# Design review: a helical minibinder against a Mesorhizobium DUF4142 protein

The surface this binder covered was a largely helical face of a DUF4142 domain-containing protein from an unclassified Mesorhizobium, where aliphatic and aromatic side chains lay among polar and charged ones. The binder had 64 residues and presented two helices to that face.

Target sequence, possibly a single domain of the protein: MLRNSVFAIVTAGLMAAGGASASEFGNIFGSSEARQASSVASAAALEGIARLIRGIQVRELRAGDGAEDFSAAANAFADAADKMDKLLEGEFPDTPLSDEQVARVKSQLVPGTESYSLVENSKSMKDLYRGFSMKTRQLAGQMDGLSKQTNAFSIIAPMLVDYFRLANAVVIAQPA

Starting binder: MNKKKFKIFKKLTNKYLELYVKINSPEYSEEEKEEIKKEYFKIFDKLLDVYYSEEEEEEEEEEE

This is the structural model for those sequences.
């Protein structure tokens, strides 16, 4: 008997992220279409995380190598990054970050990592979102190899933690 | 390998994502969101502890 926690998280995340993401990211986007596109991108990233976790669980339960879940995660992360990139190529508000916001964003990241370098030069919400899109696409690129690794969790866990640090930065940088 | 570590990591990740969604929900007041953010960052700290630390309790069945 398998735990349904990955499925429950995906279902709850899609419902709340759809409503919450549209509302919260809408503060920086001027059109309802851009706000909805941002929400869909967020939902795709959450789906990517859910499928990644499921793939690792399948391996831990010795129910398979997780390849189908990792492939689905790759597709979800790539889809999210494509959607984020389309928003960036459109009319994306270049809302500046204050010195205080930049300091708070940098406090969420580890010096010497690529995520820190991307954020170190971020002057605006657009720069931060670009960094988020880049990391999302990098996650997509790491998925297909996981089914062939004996230590898939050990390989992906630090990347997930780094990704969550970037998500933390977005939370802190958002206007009150 | 580290089945116990993964189990805890998965549980904390589930909680982390749940709180992330709540922070972005219009259902909560700013006061409620500030409390949720506190828990959100606390859960993230626990994720770091599980992943980076040599938490003997989480890996004791493999160590003596």
């Amino acid at each position: 008997m398998l735990r349904n926690s990955v499925f429950a998280i995906v279902t709850a995340g899609l419902m709340a992220a759809g409503g919450a993401s549209a509302s919260e990211f809408g503060n920086i986007f001027g059109s309802s279409e851009a706000r909805q596109a941002s929400s869909v991108a967020s939902a795709a990233a959450l789906e990517g995380i859910a499928r990644l976790i499921r793939g690792i669980q399948v391996r831990e339960l010795r129910a398979g190598d997780g390849a189908e879940d990792f492939s689905a995660a790759a597709n979800a992360f790539a889809d999210a990054a494509d959607k984020m990139d389309k928003l960036l190529e459109g009319e994306f508000p270049d809302t500046p970050l204050s010195d205080e916001q930049v300091a708070r964003v940098k406090s969420q990241l580890v010096p010497g990592t690529e995520s820190y370098s991307l954020v170190e030069n971020s002057k605006s919400m657009k720069d931060l979102y670009r960094g988020f899109s880049m990391k999302t696409r990098q996650l997509a690129g790491q998925m297909d190899g996981l089914s062939k690794q004996t230590n898939a969790f050990s390989i992906i866990a630090p990347m997930l933690v780094d990704y969550f640090r970037l998500a933390n930065a977005v939370v802190i940088a958002q206007p009150a | 390998m580290n089945k116990k570590k993964f189990k805890i990591f998965k549980k904390l990740t589930n909680k982390y994502l749940e709180l992330y969604v709540k922070i972005n929900s219009p259902e909560y007041s700013e006061e409620e969101k500030e409390e949720i953010k506190k828990e959100y960052f606390k859960i993230f700290d626990k994720l770091l502890d599980v992943y980076y630390s040599e938490e003997e309790e989480e890996e004791e069945e493999e160590e003596e």

All structures and effects here came from computational prediction, and none was confirmed by experiment.

At the start, binder helix 1 ran from target Ile56 and Phe153 toward Val171, while helix 2 lay along the target stretch from Ala157 to Ile172. Each mutant was built on and compared with the best design so far, called the reference. Mutations always refer to the binder.

## 1. Y16R

Y16R was predicted to be affinity-reducing. Binder Tyr16, on helix 1, had rested against target Phe164 and hydrogen-bonded to both its backbone and Asn168. The arginine mutant could not be placed reliably. Arginine can donate hydrogen bonds, but a flexible, charged chain was probably a poor substitute for a ring in this spot.

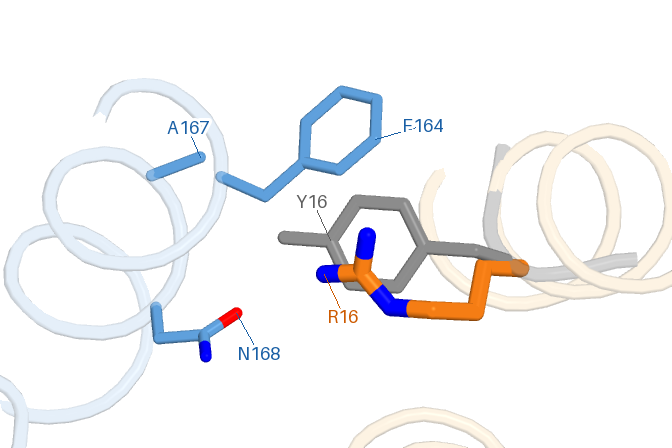
Y16R overlaid on the reference pose near target Phe164, Ala167 and Asn168, with the old side chain gray, the new one orange and target residues blue. Each close-up shows one of several predicted models, with close polar atoms joined by dashes; the text goes by what most predictions agree on, which may be fewer bonds.

## 2. Y16F

The Y16F mutant was predicted to bind less tightly than the reference, and its placement was uncertain. Phenylalanine kept the ring but lacked the hydroxyl needed for side-chain hydrogen bonds to target Phe164 and Asn168. Together with the arginine result, this suggested that the position needed both ring and hydroxyl.

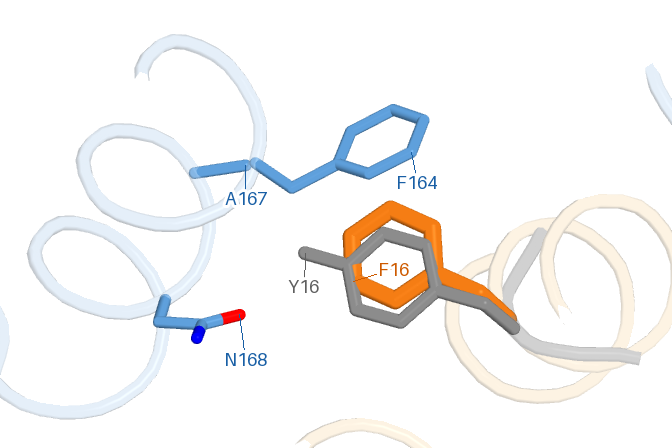
Y16F overlaid on the reference pose near target Phe164, Ala167 and Asn168.

## 3. Y52R

Incorporating Y52R boosted predicted affinity, and this mutant became the reference. Neither tyrosine nor arginine at this helix 2 position touched the target consistently, so the contacts did not explain the gain.

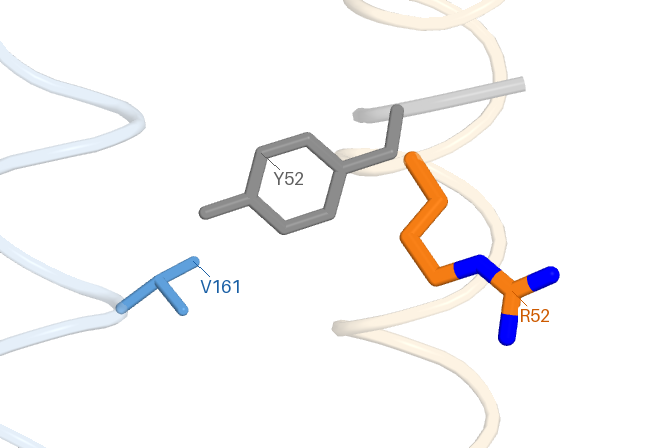
Y52R with target Val161.

## 4. F44H

F44H was modelled as strongly affinity-reducing. Binder Phe44, on helix 2, had sat against target Val161, Phe164 and Arg165. With histidine, no dependable binding geometry emerged. The smaller, more polar ring was probably ill suited to being buried against valine and phenylalanine.

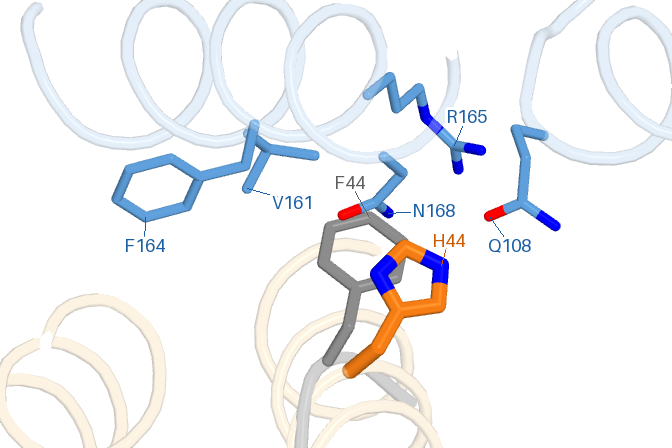
F44H overlaid on the reference pose near target Val161, Phe164, Arg165 and Asn168.

## 5. F6L

The F6L mutant was expected to bind far less tightly than the reference. Binder Phe6, early in helix 1, had contacted target Ile56, Gln57, Glu60 and Phe153. Leucine left the binder's position in doubt. It preserved hydrophobicity, so the loss may have reflected the missing breadth and flatness of the ring.

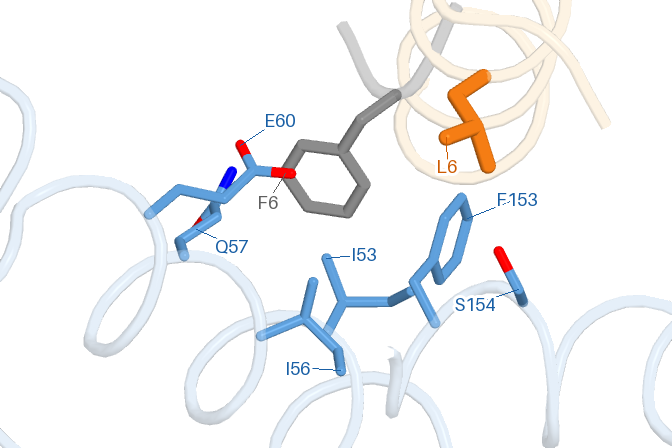
F6L with target Ile56, Gln57, Glu60 and Phe153.

## 6. F6Y

Introducing F6Y sharply reduced predicted affinity and gave no trustworthy arrangement of the complex. The ring was retained, but the site beside target Ile56 and Phe153 may have had no room or partner for a hydroxyl. With leucine also disfavored, a close fit to phenylalanine seemed the likeliest explanation.

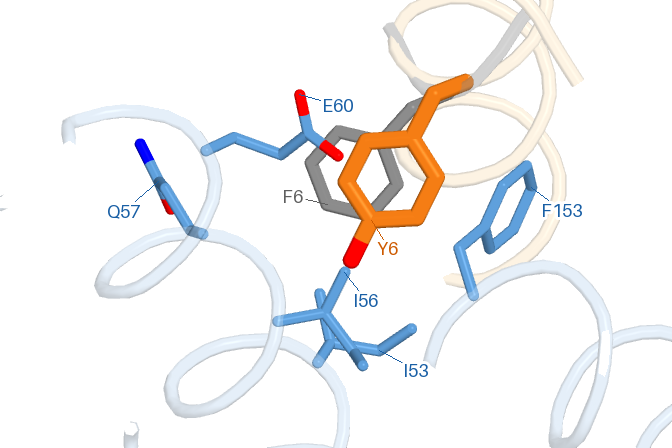
F6Y overlaid on the reference pose near target Ile56, Gln57, Glu60 and Phe153.

## 7. Y40S

Y40S was computed to be strongly affinity-reducing. Binder Tyr40, on helix 2, had covered target Asn168 and Val171 and hydrogen-bonded to Asn168. The serine mutant did not settle convincingly on the target. Serine offered a hydroxyl on a much shorter side chain, and losing the ring's coverage was the probable cost.

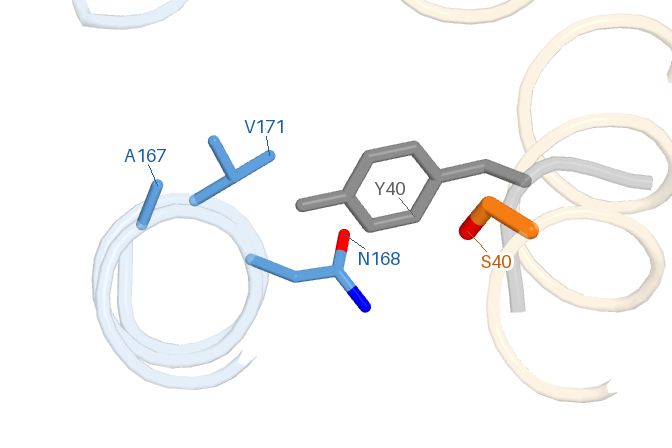
Y40S with target Ala167, Asn168 and Val171.

## 8. N14I

The N14I mutant was predicted to bind much less tightly than the reference. Binder Asn14, on helix 1, had leaned on Val6 near the target's N terminus. Isoleucine would ordinarily suit a valine neighbor, yet the complex became uncertain, and the contacts offered no explanation.

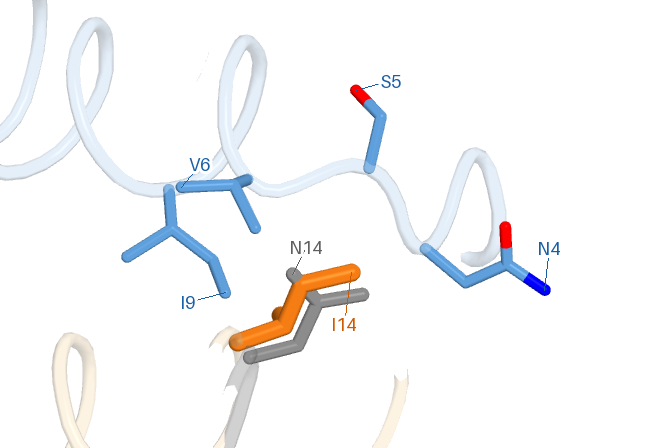
N14I overlaid on the reference pose near target Asn4, Ser5, Val6 and Ile9.

## 9. F9I

Incorporating F9I cut predicted affinity steeply. Binder Phe9, on helix 1, had met target Phe153 ring against ring. The isoleucine mutant had no reliable placement, perhaps because a shorter, branched side chain could not reach or fill the same hydrophobic space.

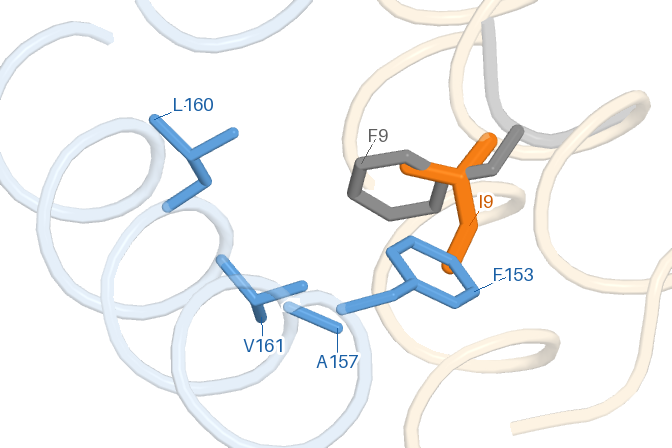
F9I overlaid on the reference pose near target Phe153, Ala157, Leu160 and Val161.

## 10. K37W

K37W was predicted to be strongly affinity-reducing. Binder Lys37, on helix 2, had lain against target Val171, presumably through its aliphatic stem. Tryptophan left the binding geometry unresolved. Its rigid bulk may have crowded a place that a slender, flexible chain could occupy.

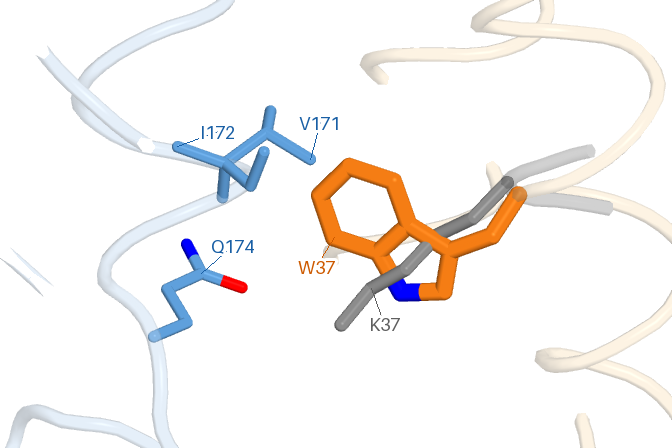
K37W overlaid on the reference pose near target Val171, Ile172 and Gln174.

## 11. K5A, N24D and L47M

The mutant combining K5A, N24D and L47M was expected to bind far less tightly and could not be positioned with certainty. Binder Lys5 had made no consistent target contact, Asn24 had hydrogen-bonded to target Gln174, and Leu47 had touched target Phe164. Aspartate removed an amide donor and methionine reshaped a hydrophobic contact, but the loss could not be assigned to any one mutation.

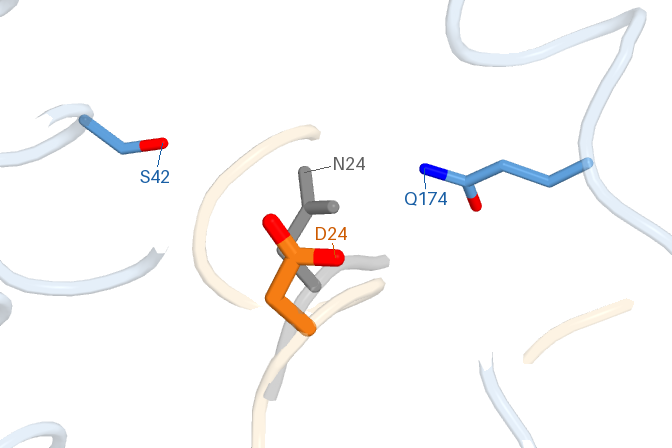
N24D overlaid on the reference pose near target Ser42 and Gln174.

## 12. K33I

Adding K33I raised predicted affinity, and it joined Y52R in the reference. This helix 2 position had no persistent target contact as either lysine or isoleucine, leaving the improvement unexplained by these models.

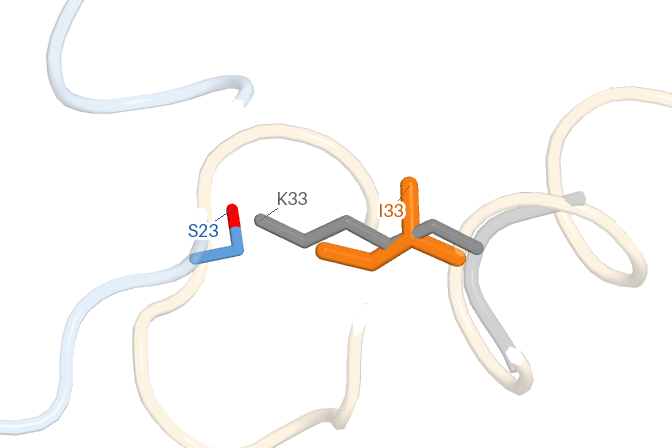
K33I with target Ser23.

## 13. E34K

E34K was modelled as affinity-enhancing and was carried forward. Binder Glu34, on helix 2, had only grazed the target's last residue, Ala176, whereas lysine rested against it. Binder Asn24 also gained a backbone hydrogen bond to target Arg35 and a hydrogen bond to Gln174, while binder Glu30 met target Phe25. The longer, positive side chain may have suited the target's C terminus and helped seat this end of the binder.

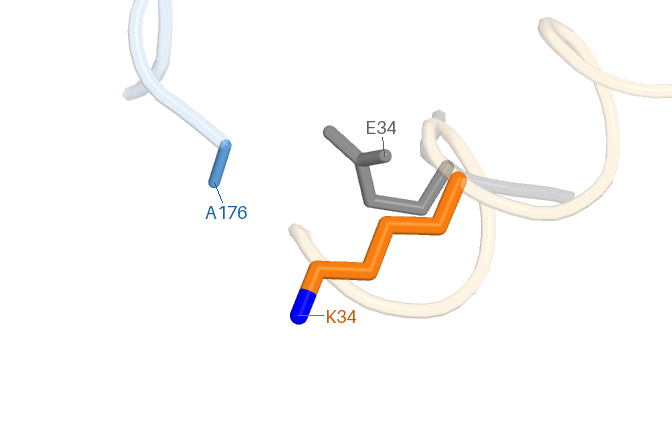
E34K with target Ala176.

## 14. Y40F

The Y40F mutant was predicted to bind about as tightly as the reference, which stayed unchanged. Phenylalanine gave up the hydrogen bond to target Asn168 but still covered Asn168 and Val171. Binder Phe44 gained contact with Asn168, and binder Glu30 lost contact with target Ala176. Set beside the serine result, this suggested that the ring mattered at position 40 and the hydroxyl was dispensable.

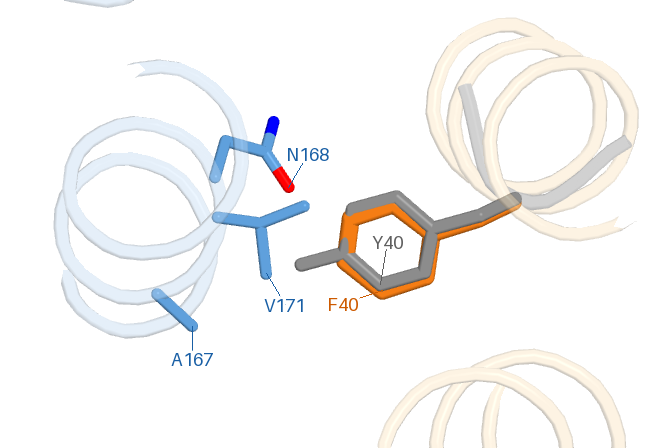
Y40F with target Ala167, Asn168 and Val171.

## 15. F9V, Y20S and I33P

Incorporating F9V, Y20S and I33P greatly reduced predicted affinity and left no credible placement. Binder Phe9 had contacted target Phe153 and Leu160, Tyr20 had contacted target Val171, and Ile33 by now touched target Phe25. The mutations removed aromatic bulk from helix 1 and put a helix-disrupting proline in helix 2. Any of them could have contributed.

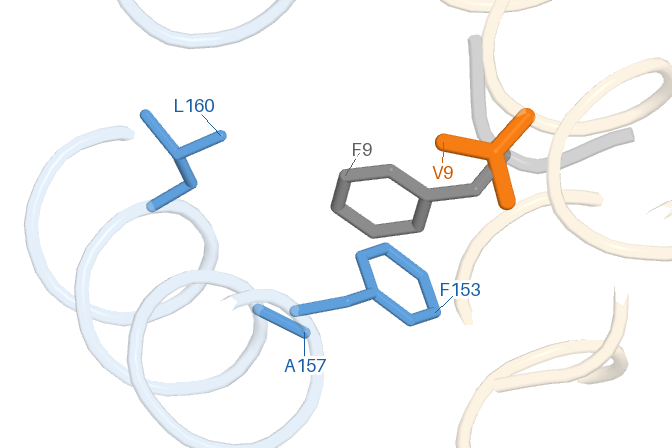
F9V overlaid on the reference pose near target Phe153, Ala157 and Leu160.

## 16. N14I, E27D and Y40F

Together, N14I, E27D and Y40F were computed to be affinity-enhancing, and all were carried into the reference. Binder Asn14 had only brushed target Val6, but Ile14 lay against target Ile49 and Ile53. In the binder's loop, Asp27 lost the contact Glu27 had made with target Ala16. Phe40 kept Asn168 and Val171 covered without the hydrogen bond.

Along helix 1, binder Phe9, Thr13 and Tyr16 gained contacts with target Val161, Ile49 and Ala167, respectively. Binder Lys10 and Asn24 lost their hydrogen bonds to target Gln57 and Gln174, and binder Glu18 left target Ile9. The helix may have settled into a better hydrophobic fit. Because N14I alone had been strongly unfavorable in an earlier reference and Y40F alone neutral, the benefit seemed to depend on context, and no single mutation could be credited.

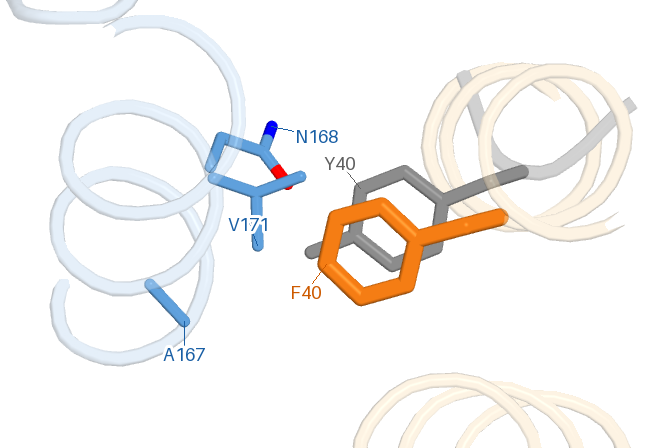
Y40F, as part of the combined mutant, with target Ala167, Asn168 and Val171.

## 17. F40Y

The F40Y mutant was predicted to bind far less tightly than the reference. Tyrosine restored the hydrogen bond to target Asn168 and kept the contacts with Asn168 and Val171. Binder Lys10 regained its hydrogen bond to target Gln57, but Phe9 lost target Ala157 and Val161, and Thr13 moved from target Ile49 to Ile53.

This reversal showed that the predictions favored Phe40 once Ile14 and Asp27 were present, although the rings had been interchangeable before. The hydroxyl may have favored a seating that fitted the altered helix 1 poorly.

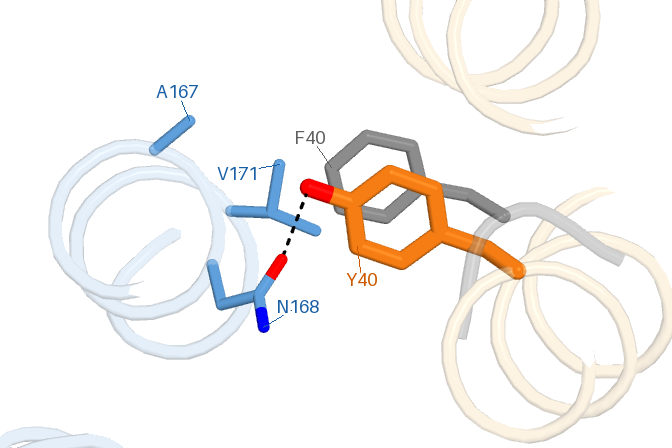
F40Y with target Ala167, Asn168 and Val171.

## 18. F41R

Introducing F41R lowered predicted affinity substantially. Binder Phe41, on helix 2, had covered target Asn168, Val171 and Ile172. The arginine mutant could not be located reliably on the target, probably because a charged group replaced a ring against a mostly nonpolar patch.

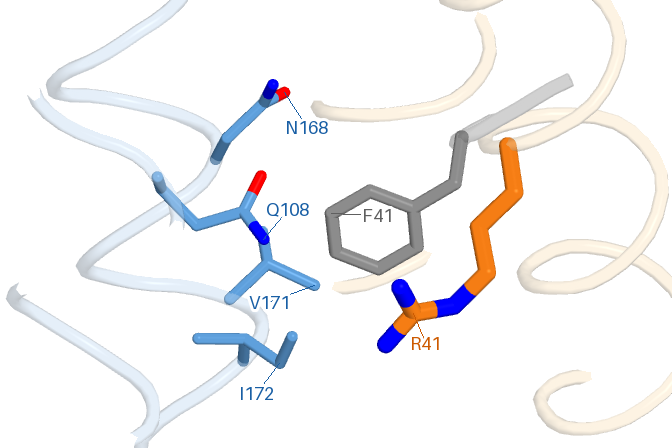
F41R overlaid on the reference pose near target Asn168, Val171 and Ile172.

## The best design and what the target favored

The best design was mutant 16, carrying N14I, E27D, K33I, E34K, Y40F and Y52R. It was predicted to bind far better than the starting binder, with a confidently modelled interface.

Final binder: MNKKKFKIFKKLTIKYLELYVKINSPDYSEEEIKEIKKEFFKIFDKLLDVYRSEEEEEEEEEEE

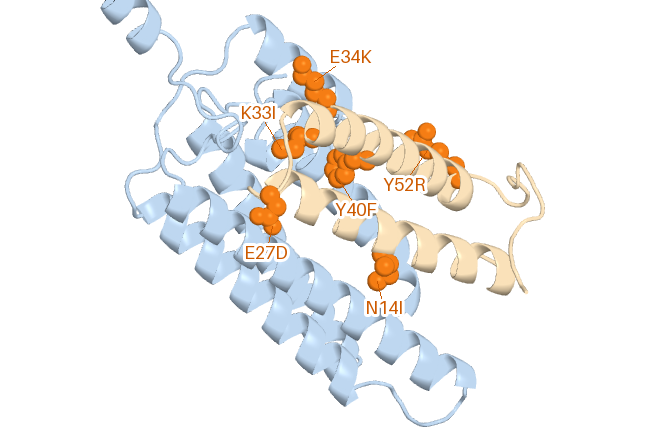
The final complex, with the target pale blue, the binder pale orange and side chains that differ from the start shown as orange spheres.

The predictions favored an interface built on aromatic side chains. On binder helix 1, these were Phe6 against target Ile56, Phe9 against Ala157, Leu160 and Val161, and Tyr16, whose ring and hydroxyl served Phe164 and Asn168. On helix 2, Phe40 and Phe41 covered target Asn168 and Val171, and Phe44 covered Phe164 and Arg165. Binder Leu17, Tyr20, Leu47 and Tyr51 extended this surface, though none was tested alone. Ile14 fitted target Ile49 and Ile53, but was favored only in combination.

At the margins, the predictions favored Ile33 near target Phe25, Lys34 at the C-terminal end and a slender Lys37 beside Val171. The final model also showed a salt bridge from binder Lys10 to target Glu60, and backbone hydrogen bonds from binder residues 23 to 25 to target Arg35. Binder Arg52 ended up near the like-charged target Arg165, so its benefit offered no clear rule.

The predictions argued against replacing the rings at binder positions 6, 9, 16, 40, 41 and 44 with smaller or charged side chains, and against tryptophan at 37. Hydroxyls had to be judged site by site: favored at 16, disfavored at 6 and, in the final design, disfavored at 40 even though one made a hydrogen bond there.